Researcher: The target is a CENP-V/GFA domain-containing protein from leotiomyceta, and the site spans strands, loops and a little helix. The binder is a nanobody, numbered sequentially along its chain.

Target: MALTGSCMCGAIAYKSDSDAAITALCHCIDCQKWTGGAFTSNAVVAEDDFSVTKGSPKQYDVTGASGKINHHFFCGDCGSSLYTRLDVMPGKIIIKAGGLDNGKANLDNKINVEFYCRDRVSYLQAAEGAKQEHLFG

Starting nanobody: DVQLVESGGGLVQAGGSLRLSCAASGFTFSDYLMYWGRQAPGKGREWVSGINLPGNDTAYASSVKGRFTISRDNAKNTLYLQMNNLKPEDTALYYCARLDLENLLIDYWGQGTQVTVSS

Modeller: All structures and binding outcomes here are computed predictions, not measurements.

Researcher: What does E102I do in the binder's CDR3?

Modeller: E102 has no assignable partners, because the starting nanobody cannot be placed reliably. Predicted binding is essentially unchanged, and the replacement is dropped. The placement stays too uncertain to interpret.

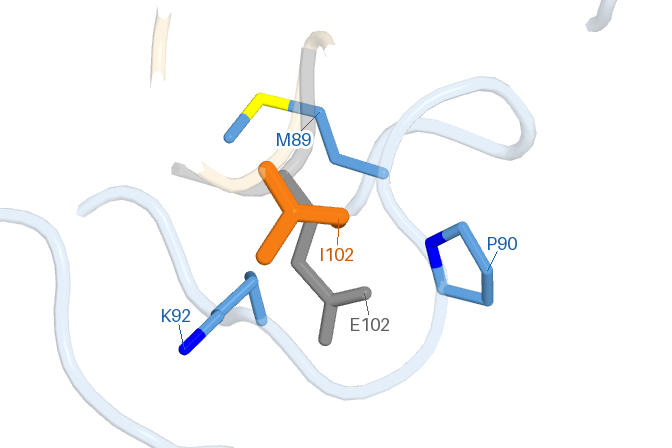
E102I with target M89, P90 and K92, showing the old side chain in gray, the new in orange and target residues in blue. In every panel, a dashed line is a polar contact in that particular model; the text follows the consensus of the predictions, so the two can differ.

Researcher: And L101W, next door?

Modeller: L101 likewise has no reliable contacts. This design is a better predicted binder and becomes the best design so far. W101 lies against target V88, M89 and F136, so its broad ring probably anchors the loop on this hydrophobic patch.

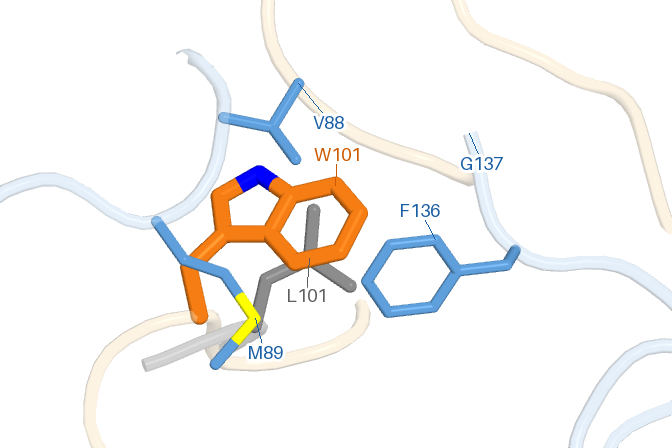
L101W with target V88, M89, F136 and G137.

Researcher: What about adding L99K in CDR3?

Modeller: L99 only grazes target F115, K131, E133 and F136. The replacement is predicted to improve binding and is kept. K99 forms a salt bridge with target E133, which apparently outweighs repulsion from nearby K131. Other contacts shift too: binder N52 takes over from N56 in hydrogen bonding to the target's A65 backbone.

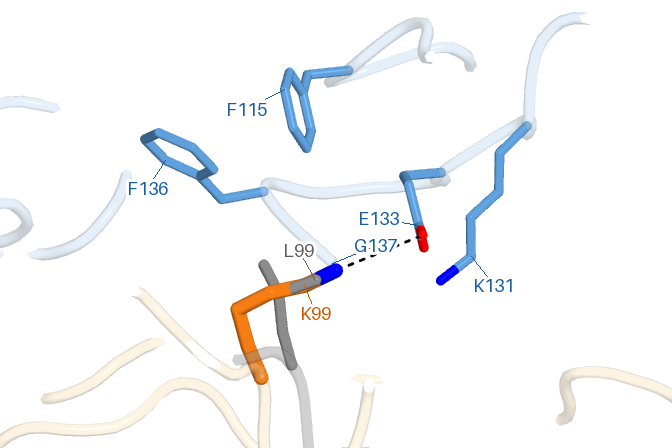
L99K with target F115, K131, E133 and F136.

Researcher: How does D57V fare in CDR2?

Modeller: D57 forms a salt bridge with target R118. Predicted binding is weaker with valine, which merely brushes target A65 and R118. Losing the charge pair is the likely cost.

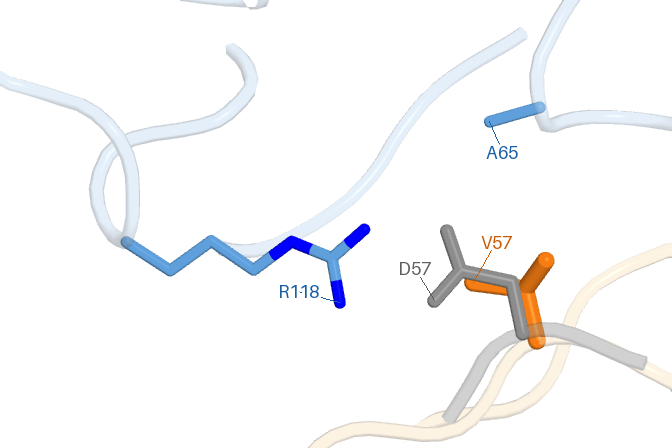
D57V with target A65 and R118.

Researcher: And L53F, in the same loop?

Modeller: L53 rests against target S66 and K68, with a hydrogen bond between its backbone and that of S66. The design is a far poorer predicted binder. F53 additionally reaches target V88, but the hydrogen bond goes, and binder N52 and P54 lose their packing against target S66 and G67. The bulky ring may displace CDR2.

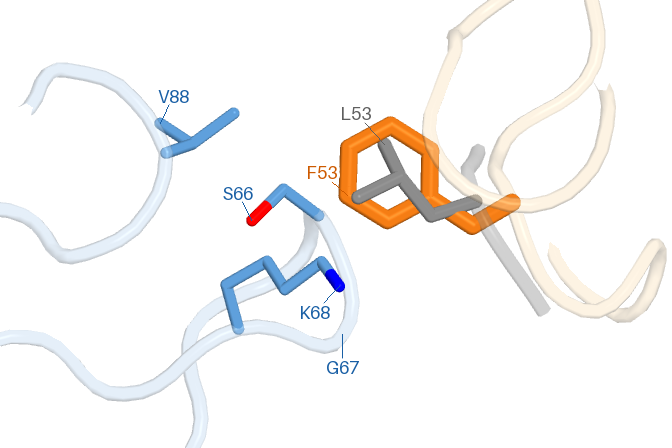
L53F with target S66, G67, K68 and V88.

Researcher: What about L53A?

Modeller: Compared with leucine and its contacts at target S66 and K68, alanine is about level by the score, so L53 stays. A53 still touches S66, and binder D31 picks up K68. The backbone hydrogen bond disappears here too, suggesting that bulk better explains the phenylalanine result.

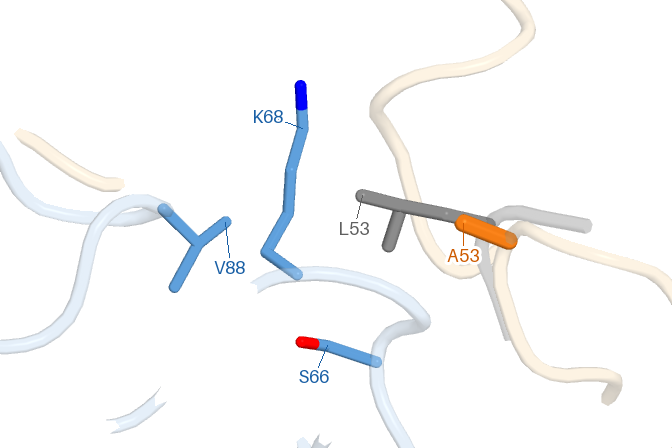
L53A with target S66, K68 and V88.

Researcher: What happens with L105Y in CDR3?

Modeller: L105 nestles against target I22, N112 and V113, and its backbone hydrogen bonds to K131. Tyrosine is predicted to impair binding greatly. It only skims K131, and binder D107 loses its salt bridge to that residue. The larger, more polar ring probably cannot fit where leucine sits.

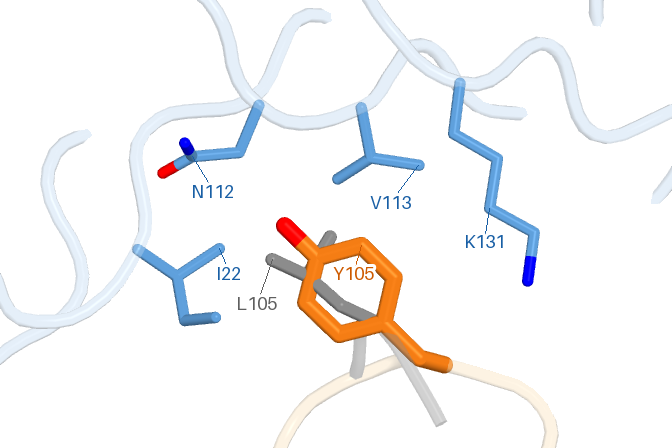
L105Y with target I22, N112, V113 and K131.

Researcher: And P54G in CDR2?

Modeller: P54 leans on target G67. The design is inferior by the score. G54 hardly meets target S66, and the hydrogen bonds from binder N52 and L53 to target A65 and S66 vanish. Proline's rigidity plausibly holds this turn in shape.

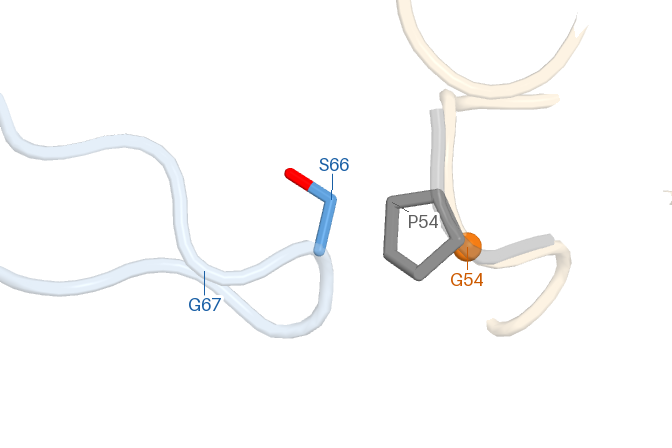
P54G with target S66 and G67.

Researcher: What does N103R do in CDR3?

Modeller: N103 has only a glancing contact with target I22. Predicted binding is much weaker. R103 finds no lasting partner, while binder L104 loses target M89 and binder L105 loses target N112. Although L104 gains a backbone hydrogen bond, the asparagine seems to matter for positioning its neighbours.

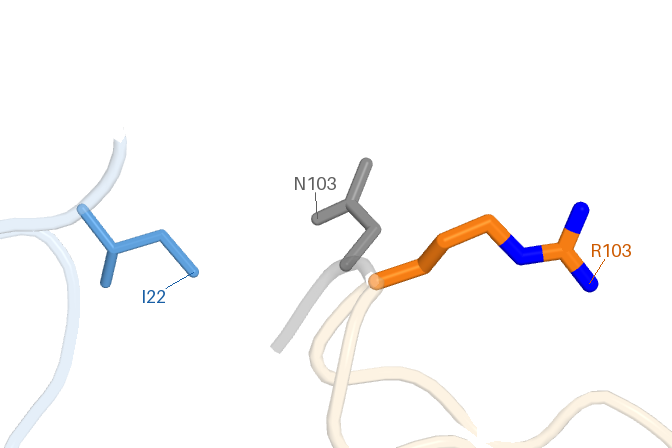
N103R with target I22.

Researcher: How about N52G in CDR2?

Modeller: N52 hydrogen bonds to the target's A65 backbone and sits against S66. This is a poorer predicted binder. Glycine makes no steady contact, so the missing side-chain interactions probably account for the result.

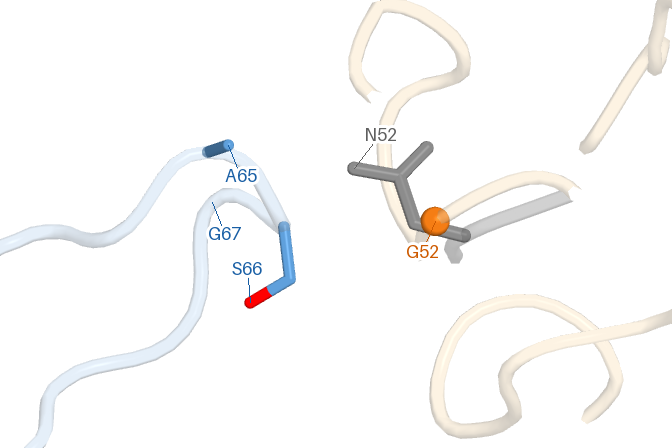
N52G with target A65, S66 and G67.

Researcher: And L104F in CDR3?

Modeller: L104 lies against target M89 and F115. The design is far inferior by the score. F104 keeps both, adding target I22 and a backbone hydrogen bond to K131, but binder L105 loses N112, V113 and its own bond to K131. The ring appears to gain contacts at its neighbour's expense.

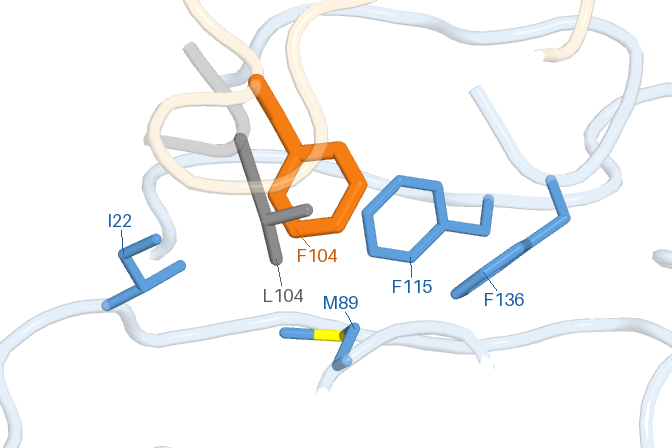
L104F with target I22, M89, F115 and F136.

Researcher: What about L105V?

Modeller: This removes the leucine that meets target I22, N112, V113 and K131. Predicted binding is far weaker. V105 has no stable contact, binder L104 loses target M89, and binder D107 loses its salt bridge. With tyrosine also disfavored, the site seems to need leucine's particular length and shape.

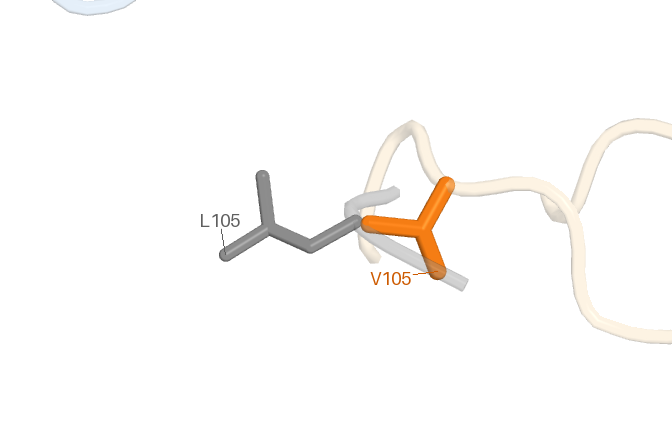
L105V, with the old binder laid onto the new pose and no target residue close enough to draw.

Researcher: What does L33F do in CDR1?

Modeller: L33 touches target L135, F136 and G137. The design is a better predicted binder, so F33 joins W101 and K99 in the best design so far. It keeps L135 and F136 and trades G137 for S66 and Y116, while binder D57 gains a hydrogen bond to target Y116. The ring likely fills space that leucine leaves open.

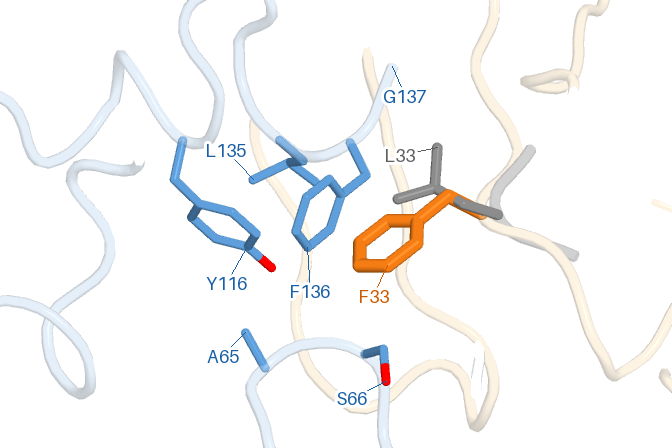
L33F with target S66, Y116, L135, F136 and G137.

Researcher: And I106L in CDR3?

Modeller: I106 just brushes target K131. Predicted binding is stronger, and the replacement is carried forward. L106 makes the same faint contact, so its own contacts do not explain the gain. Binder K99 now meets target F136 and binder E102 loses a salt bridge with target K92, which may reflect a shift of the loop.

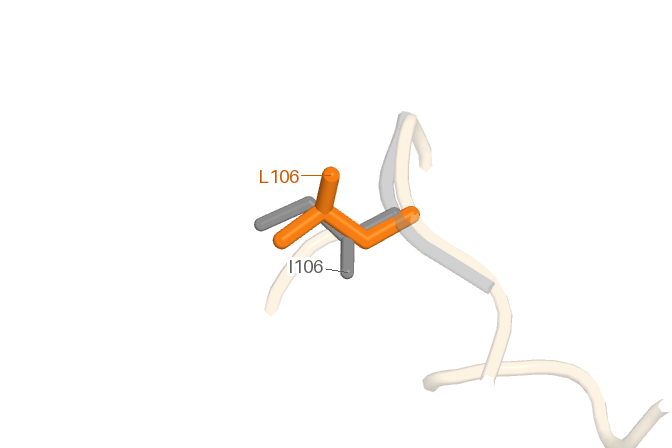
I106L, with no target residue close enough to draw.

Researcher: How does the adjacent D107S fare?

Modeller: D107 forms a salt bridge with target K131 while lying near the like-charged E133. The replacement is predicted to impair binding. Serine engages neither, suggesting that the attraction is worth more than the repulsion costs.

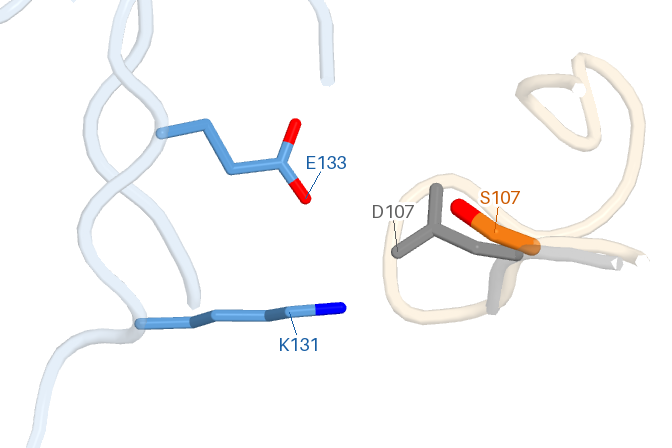
D107S with target K131 and E133.

Researcher: What about F33L, with L106 now present?

Modeller: F33 contacts target S66, Y116, L135 and F136. The reversal gives a far poorer predicted binder. Leucine returns to L135, F136 and G137, binder D57 loses its bond to Y116, and binder K99 loses F136. This supports the idea that the ring both fills space and organizes nearby contacts.

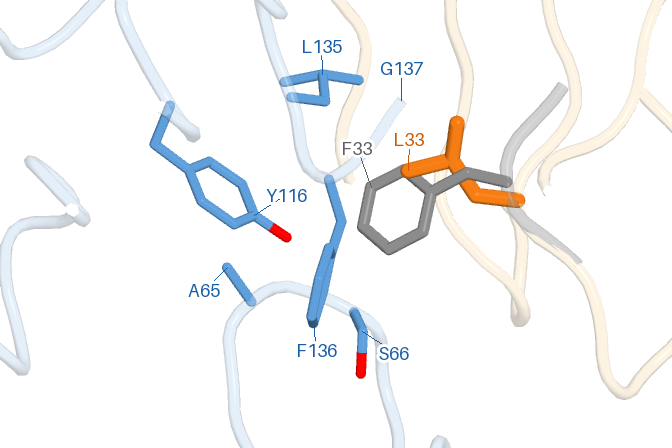
F33L with target S66, Y116, L135, F136 and G137.

Researcher: And I51V in CDR2?

Modeller: I51 scarcely reaches target L135. Predicted binding is about the same, so I51 stays. Valine makes the same marginal contact, which is probably why the shorter side chain matters little.

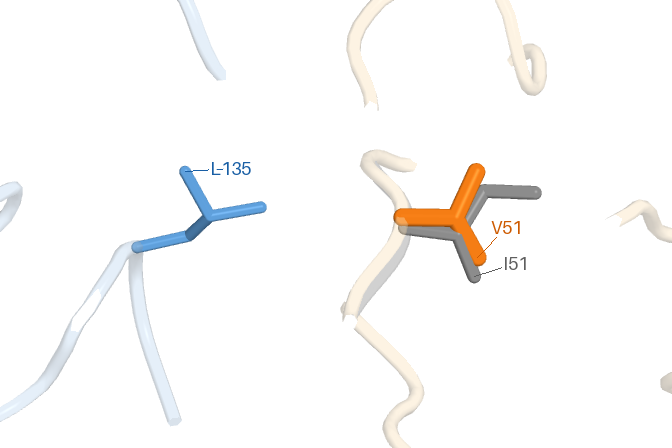
I51V with target L135.

Researcher: Which design is best overall?

Modeller: It is L33F+L99K+L101W+I106L, a far better predicted binder than the start, with a confidently modelled interface.

Its sequence: DVQLVESGGGLVQAGGSLRLSCAASGFTFSDYFMYWGRQAPGKGREWVSGINLPGNDTAYASSVKGRFTISRDNAKNTLYLQMNNLKPEDTALYYCARKDWENLLLDYWGQGTQVTVSS

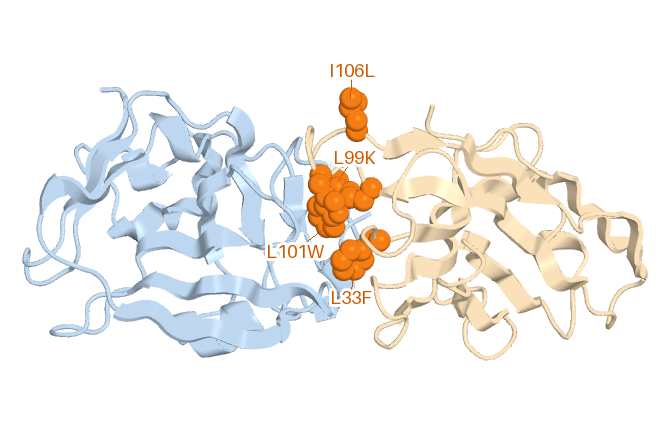
The whole final complex, with the target pale blue, the binder pale orange and side chains that differ from the start as orange spheres.

Researcher: What does this target want from a binder?

Modeller: The predictions favor aromatic rings at binder positions 101, against target V88, M89 and F136, and 33, against S66, Y116, L135 and F136. They favor leucines at binder 104 and 105, covering target I22, M89, V113 and F115, and at 106 for less clear reasons.

Around that core they favor complementary charges, pairing binder D57, K99 and D107 with target R118, E133 and K131 respectively. Along the target's A65 to G67 loop, they prefer the hydrogen-bonding amide of binder N52 and the rigid P54.

They argue against aromatic bulk at binder 53, 104 and 105, valine at 105, glycine at 52 or 54, arginine at 103, and removing the charge at 57 or 107. Smaller side chains at 51 and 53 are tolerated, without predicted gain.